# Side-chain changes in a minibinder against a Bacillales NADH dehydrogenase

The starting design was a 64-residue minibinder that laid a short strand and two helices against an NADH dehydrogenase from Bacillales. All structures and binding effects described here were computed, and none was tested experimentally.

Target sequence: MAKKKFVYFVSLSSNVPYVLKKALKSAEEENEISIFFDLDGARVLDKRYLKIMERTHNIDLQKMMQQALDKGIKFFGCQMNVLIADGLELVEGAELSGVATFLETAYQADAVLTY

Starting binder: QPPPSVIYIPKKNRPPIRPVLDDLLRMARRAEEEAARNPDGRPGVPRFTHRLIRLFIRAARRLQ

Modelled complex:
């Protein structure tokens, strides 16, 4: 049974590596972690974007995301950001969700951490 | 290094935030349904729904 339930809300893609490090550490403490990616932050859920970011300054981003998924951290992308993007290649293991899902999840959480 | 913004939602704070949550849920669901039916409205919906998230966060923070 998870000790605490934390919801991370990230809206800037540049914060994602930091958020993943914090979430991974929290998951090691057996906490239940969900990460919601909105606005610019949701771009990291597109495989094409990840390839660009890895070339420029985040070589290990895909690996960190896979480590988080392997630890049971849930990834939710804002479906309105993703539905607008033509030709999206969603990261495997991520889910599309609406703002309503975020609000319900956050309401039930022990803490919400925003980035 | 981004500073984290942490908001705790203990059980005692949930009843007073519930009416705000219900209003935001109704607005969020309506906006998403309208965006699905009206392609011309889609570009503005992510900013509007993000603002709804920020309003929820502000309401929860006021109770701490």
């Amino acid at each position: 049974m998870a000790k605490k339930k934390f919801v991370y809300f990230v809206s800037l893609s540049s914060n994602v590596p930091y958020v993943l490090k914090k979430a991974l550490k929290s998951a090691e403490e057996e906490n239940e972690i969900s990460i919601f990616f909105d606005l610019d932050g949701a771009r990291v859920l597109d495989k094409r974007y990840l390839k660009i970011m890895e070339r420029t300054h985040n070589i290990d981003l895909q690996k960190m995301m896979q480590q988080a998924l392997d630890k049971g951290i849930k990834f939710f992308g804002c479906q309105m950001n993703v539905l607008i993007a033509d030709g999206l290649e969603l990261v495997e293991g991520a889910e599309l969700s609406g703002v309503a899902t975020f609000l319900e999840t956050a309401y039930q959480a022990d803490a919400v951490l925003t980035y | 290094q981004p500073p984290p913004s942490v908001i705790y939602i203990p059980k005692k704070n949930r009843p007073p935030i519930r009416p705000v949550l219900d209003d935001l849920l109704r607005m969020a669901r309506r906006a998403e349904e309208e965006a699905a039916r009206n392609p011309d409205g889609r570009p503005g919906v992510p900013r509007f729904t993000h603002r709804l998230i920020r309003l929820f966060i502000r309401a929860a923070r006021r109770l701490q």

Binder S5, I7 and I9 formed backbone hydrogen bonds with target T114, V112 and D110, respectively. The binder's first helix followed the target helix spanning V99 to Q108, while its second reached target F9, D38, L39 and M80. Each variant was made from, and compared with, the best design so far, called the template.

## 1. L25F/A28Y

In the binder's first helix, L25 rested against target A100, L103 and E104, and A28 against target V99. Were the binder to take on L25F/A28Y, the predicted result would be a large loss of binding. The variant could not be placed reliably on the target. Two aromatic rings probably overfilled the space between the helices, although their effects were not separated.

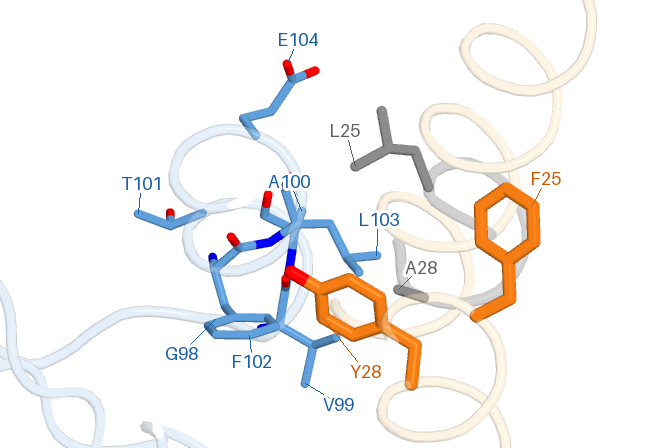
L25F/A28Y is laid onto the earlier design's pose beside target G98 to E104, with old side chains gray, new ones orange and target residues blue. In every panel, a dashed line is a polar contact in that particular model; the text goes by what most predictions agree on, which may be fewer bonds.

## 2. L24Y/L25I

Binder L24 only grazed target L103, whereas L25 lay within the helix interface. The L24Y/L25I variant showed far poorer predicted binding and had no dependable pose. Isoleucine branches close to the backbone and may have fitted the helix less well, or the tyrosine may have crowded the interface edge.

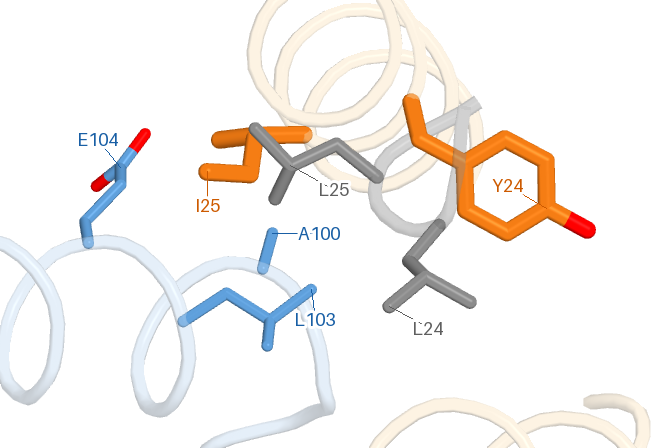
L24Y/L25I is shown with target A100, L103 and E104.

## 3. Y8T

On the binder's strand, Y8 leaned on target A111. Y8T weakened predicted binding, and the modelled placement became uncertain. Threonine generally suits strands, so the likelier cause was loss of the ring's broad packing surface.

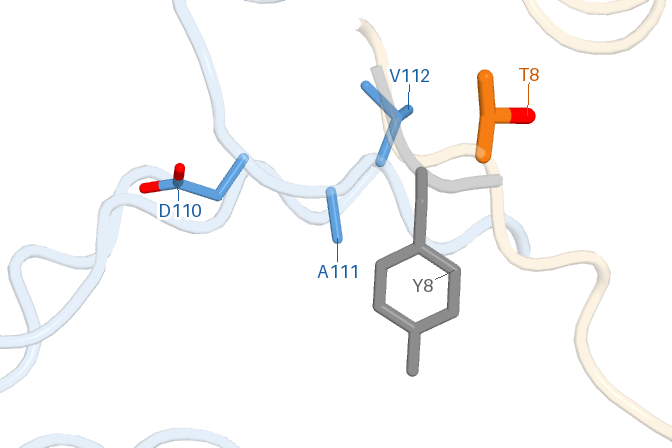
Y8T appears beside target D110, A111 and V112.

## 4. R18F

R18, in the binder's first helix, lay against target Y107. With R18F, predicted binding suffered severely, and no trustworthy complex emerged. A rigid, uncharged ring may have been a poor substitute for a flexible, positive side chain near the acidic target residue E104.

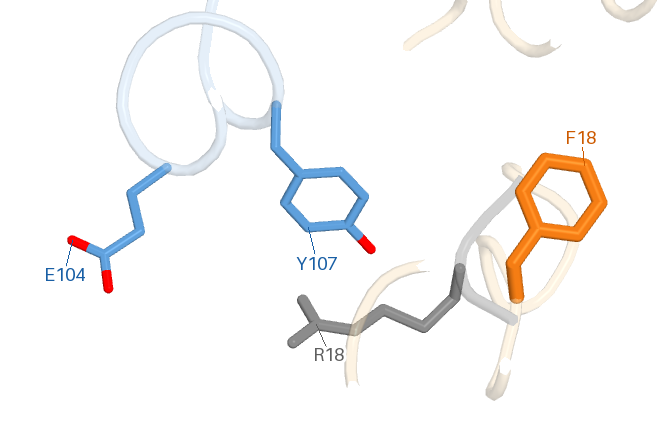
R18F is shown with target E104 and Y107.

## 5. F56W

From the binder's second helix, F56 nestled among target L103, A106 and Y107. Compared with the template, F56W was predicted to bind far worse. Its contacts could not be assigned with confidence, but since aromatic character was retained, the larger indole was probably too bulky for this hydrophobic site.

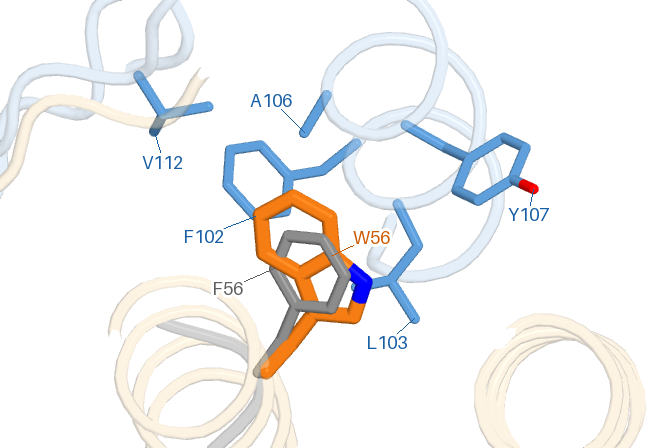
F56W is drawn among target F102, L103, A106, Y107 and V112.

## 6. P4G/P43R

Binder P4, just before the strand, touched target Y115, while P43 in the second helix made no lasting target contact. Bearing P4G/P43R, the binder was predicted to bind more strongly, and this variant became the template.

G4 only brushed target T114 and Y115, R43 found no steady partner, and binder R29 lost its contact with target A100. These contacts did not explain the gain. Removing either proline may have relaxed a backbone constraint.

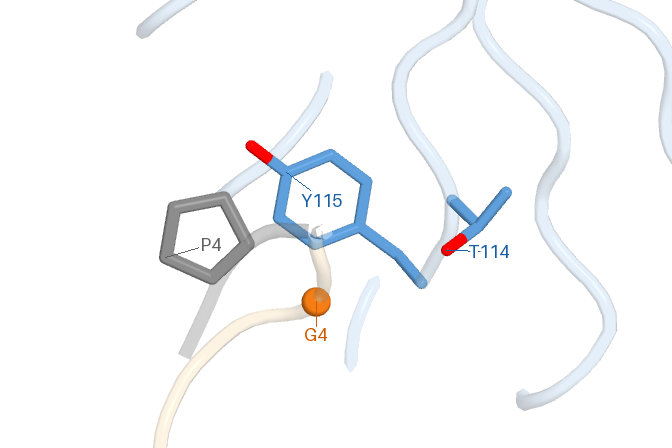
P4G is shown beside target T114 and Y115.

## 7. V6W/P46F

In the template, strand residue V6 touched target L113, and second-helix residue P46 touched target M80 and N81. Adopting V6W/P46F resulted in a predicted loss of binding.

W6 additionally reached target A111, and F46 added target L39 and I84. Binder R14 gained a salt bridge to target D110, but binder H50 lost its packing against target F9 and L39. The larger rings may have won their contacts by disturbing the existing fit.

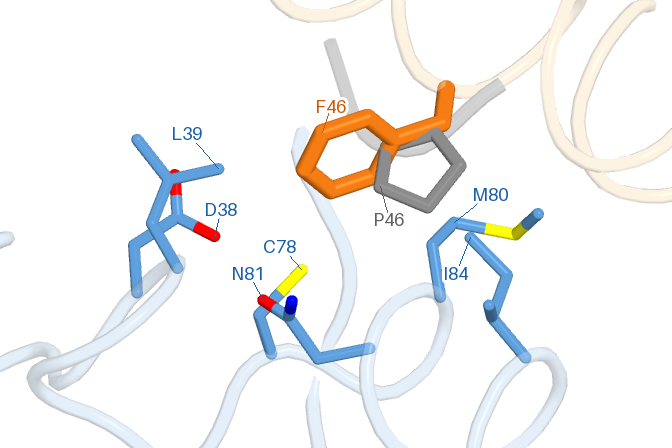
P46F appears with target D38, L39, C78, M80, N81 and I84.

## 8. I17V/R18N

Binder I17 and R18 both lay against target Y107, and in this template R18 also formed a salt bridge with target E104. The I17V/R18N variant showed poorer predicted binding.

Neither new residue held a steady contact. Binder R29 picked up a salt bridge to target E104, but hydrogen bonds from binder I9 to target D110 and from binder R14 to target Y107 and Q108 were lost. The shorter side chains probably loosened this end of the interface.

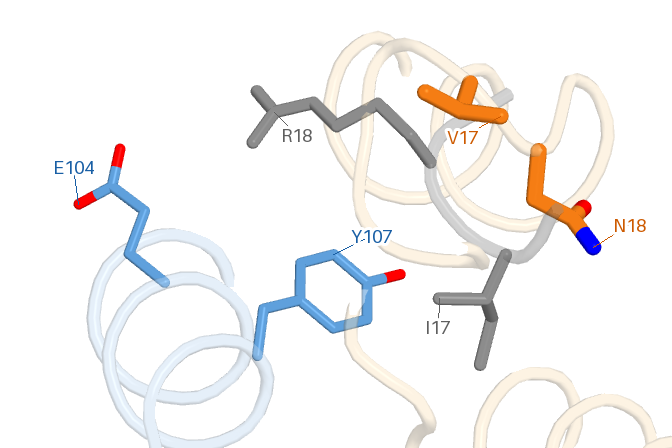
I17V/R18N is shown with target E104 and Y107.

## 9. V6M/F56W

Binder V6 rested on target L113, and F56 on target L103, A106 and Y107. V6M/F56W greatly weakened predicted binding and left no reliable pose. Because F56W alone had behaved similarly, tryptophan was the likely cause, and the effect of methionine remained unknown.

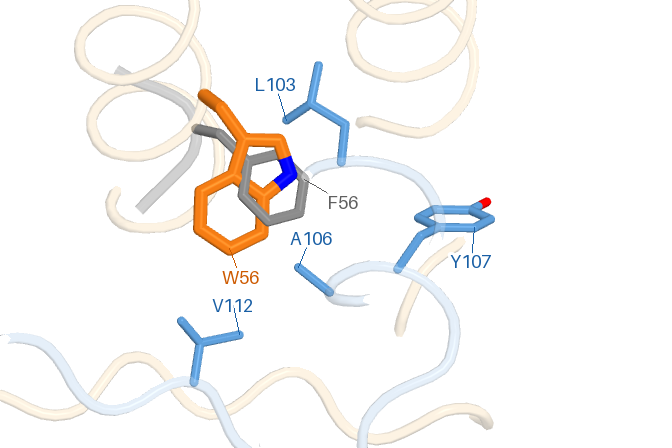
F56W is drawn beside target L103, A106, Y107 and V112.

## 10. V6P/P46Y

These changes replaced binder V6, against target L113, and binder P46, against target M80 and N81. In the case of V6P/P46Y, predicted binding suffered.

Y46 hydrogen-bonded to target D38, N81 and the L39 backbone, and P6 still touched target L113. However, binder S5 lost its backbone bond to target T114, and binder E32 and V45 lost contact with target M80. Proline may have distorted the strand, or tyrosine may have displaced its neighbors.

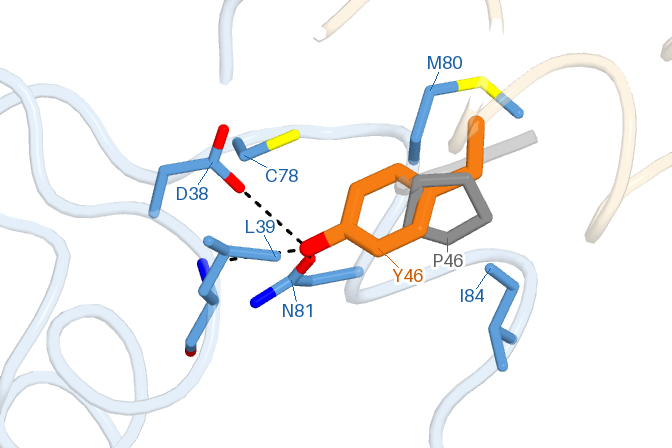
P46Y appears with target D38, L39, C78, M80, N81 and I84.

## 11. R54E/F56R

Binder R54 made only glancing contact with target F9 and T114, while F56 sat among target L103, A106 and Y107. Relative to the template, R54E/F56R was computed to bind far worse, with no credible placement. Putting a charge into the hydrophobic site was plausibly costly, although the charge reversal at binder position 54 could also have contributed.

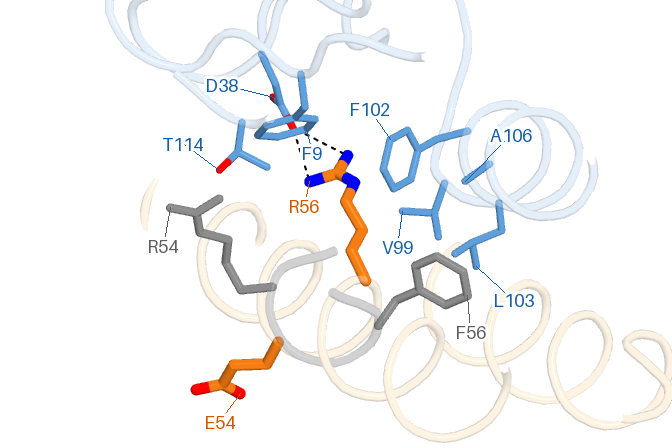
R54E/F56R is shown with target F9, D38, V99, F102, L103, A106 and T114.

## 12. I7N/P46N

Binder I7 paired through its backbone with target V112, and P46 lay against target M80 and N81. Bearing I7N/P46N, the binder was expected to bind much less strongly, and its position was unresolved. Asparagine is polar and favors strands less than isoleucine, so I7N may have undermined the pairing, but neither change was examined alone.

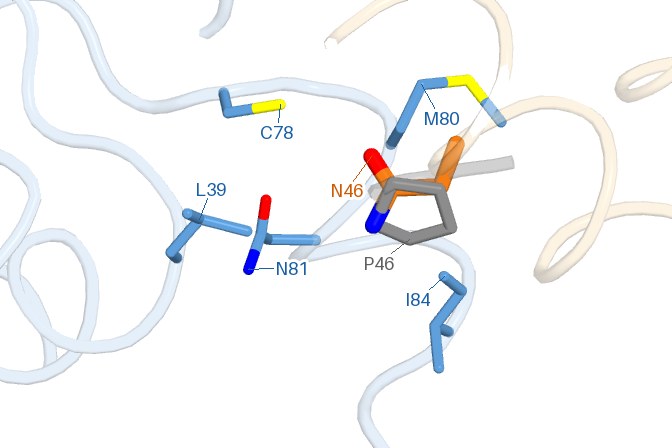
P46N is drawn beside target L39, C78, M80, N81 and I84.

## 13. R14K

Binder R14 hydrogen-bonded to the backbone of target Y107, Q108 and A109 and packed against the first two. Taking on R14K brought a predicted improvement in binding, and the change entered the template.

K14 kept the interactions with target Y107 and A109 but gave up Q108, while binder P2 gained contact with target Y18. Lysine's compact charged tip may have better suited the exposed carbonyls at the end of the target helix, although the contacts alone did not account for the gain.

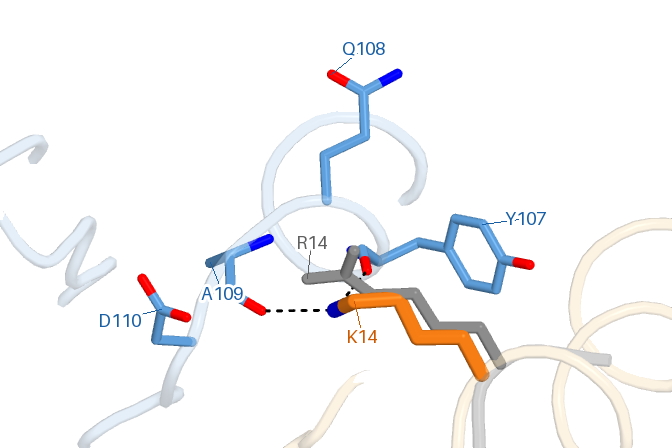
R14K is shown with target Y107, Q108, A109 and D110.

## 14. V6L

Binder V6 lay against target L113. The V6L variant showed essentially unchanged predicted binding and was not carried forward. L6 kept that contact, although binder S5 lost a side-chain hydrogen bond to target T114. Either aliphatic residue apparently supplied adequate packing.

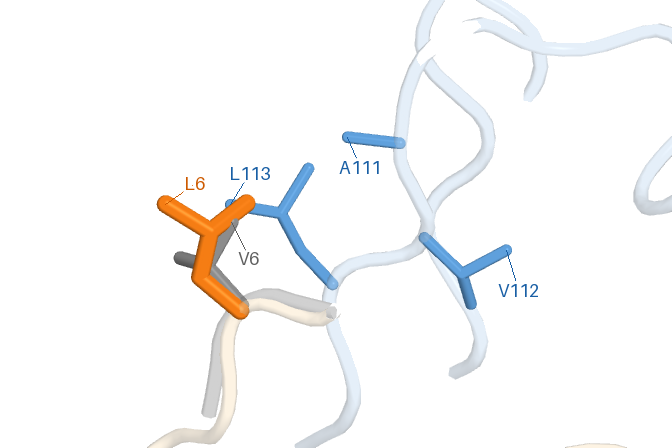
V6L appears beside target A111, V112 and L113.

## 15. P2L

Near the binder's amino terminus, P2 rested on target N15 and Y18. P2L left predicted binding about the same, and the template kept proline. L2 merely skimmed target N15, suggesting that packing at this position contributed little.

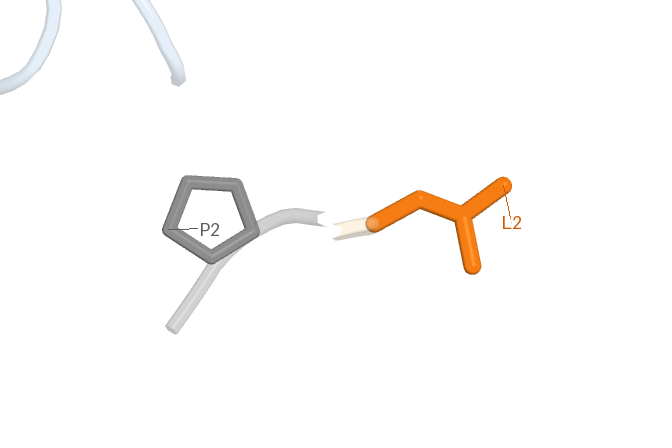
P2L is shown with the old binder laid onto the new pose and no target residue close enough to draw.

## 16. S5L/I9K

At either end of the paired segment, binder S5 bonded to target T114 through both backbone and side chain, and binder I9 to the backbone of target D110. With S5L/I9K, predicted binding suffered heavily, and no arrangement was well supported.

The serine's side-chain bond had disappeared in the V6L variant without evident cost. Leucine's bulk, or a charge in place of hydrophobic I9, therefore seemed a likelier cause.

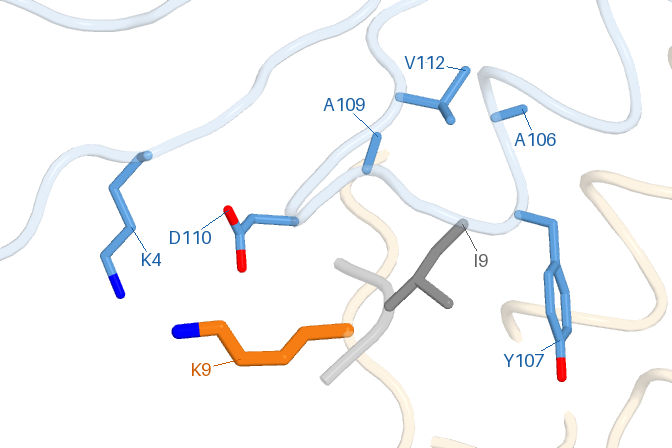
I9K is drawn with target K4, A106, Y107, A109, D110 and V112.

## 17. P46H

In the current template, binder P46 touched target M80. Against that reference, P46H was predicted to bind better, and it was carried forward.

H46 hydrogen-bonded to target D38 and packed against target M80 and N81. Binder A35 also reached target M80, while binder I57 and the S5 side chain lost their contacts with target T114. Histidine probably suited this partly polar patch by offering a donor on a modest ring. Tyrosine had also bonded to target D38, but it was larger and had been accompanied by V6P.

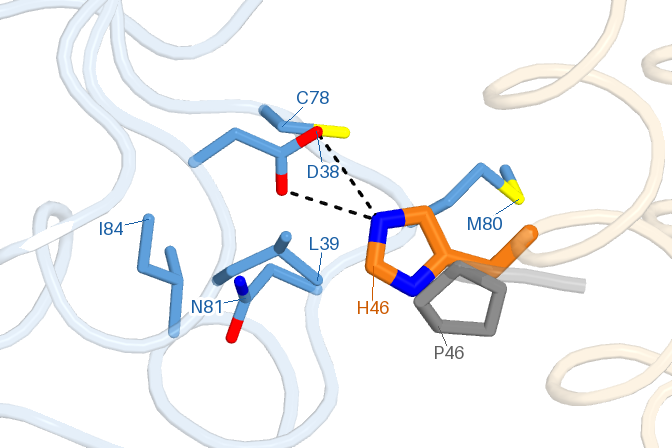
P46H appears with target D38, L39, C78, M80, N81 and I84.

## 18. L21Y/V45L

Binder L21 lay against target L103 and Y107, while V45 only grazed target M80. Bearing L21Y/V45L, the binder was predicted to bind more strongly, and both changes joined the template.

Y21 kept leucine's partners and added target E104, whereas L45 remained marginal. Binder E32 gained a hydrogen bond to the backbone of target A100, and binder L25 lost contact with target L103. Broader coverage of the target helix by tyrosine was a plausible reason, though the two changes were not separated.

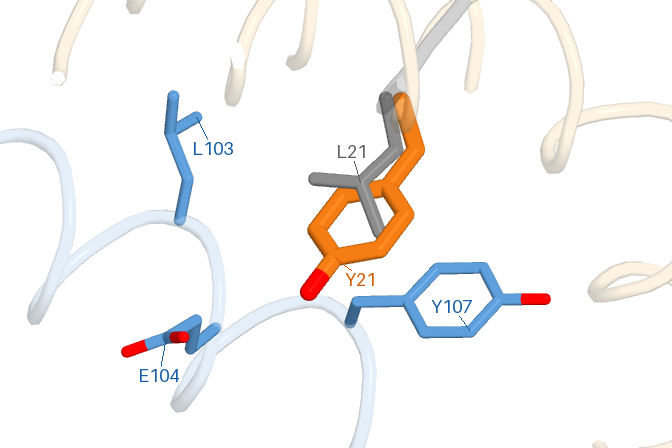
L21Y is shown against target L103, E104 and Y107.

## 19. H50Q

Binder H50 hydrogen-bonded to target D38 and packed against target F9, D38 and L39. Were the binder to take on H50Q, no appreciable change in binding would be expected, so the template kept histidine. Q50 preserved the bond to target D38 and the contact with L39, which apparently mattered more than the ring's other packing.

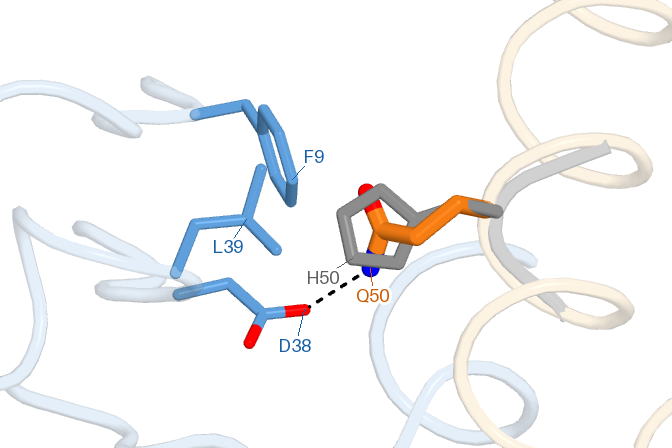
H50Q is drawn with target F9, D38 and L39.

## The final design and the target's preferences

The best design overall was variant 18, which carried P4G/R14K/L21Y/P43R/V45L/P46H. Its interface was modelled with confidence, and its predicted binding was far better than that of the starting design.

Final binder: QPPGSVIYIPKKNKPPIRPVYDDLLRMARRAEEEAARNPDGRRGLHRFTHRLIRLFIRAARRLQ

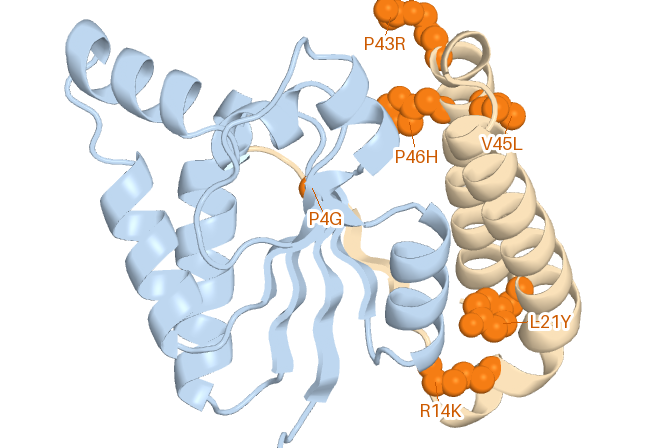
The whole final complex is shown with the target pale blue, the binder pale orange and side chains that differ from the start as orange spheres.

The predictions favored a binder whose residues 5 to 9 paired with the target backbone from T114 to D110, with valine or leucine at position 6, tyrosine at 8, and the isoleucines at 7 and 9 retained. Along the target helix, they favored binder lysine at 14 for the terminal carbonyls, arginine at 18 and phenylalanine at 56. The best design also placed binder Y21, L25, the small A28 and I53 against that helix, with E32 bonding to the backbone at its start. Near target D38, the preference was for medium-sized hydrogen-bonding side chains: histidine at binder position 46, and histidine or glutamine at 50.

The predictions disfavored tryptophan at binder position 56, phenylalanine at 18 and threonine at 8. Less certainly, because the changes came in pairs, they argued against aromatic bulk at 24, 25 and 28, shorter side chains at 17 and 18, charge at 9 or 56, and proline or asparagine within the strand. Added contacts did not by themselves improve predicted binding, which appeared to depend more on preserving the strand pairing and the close fit of the helices.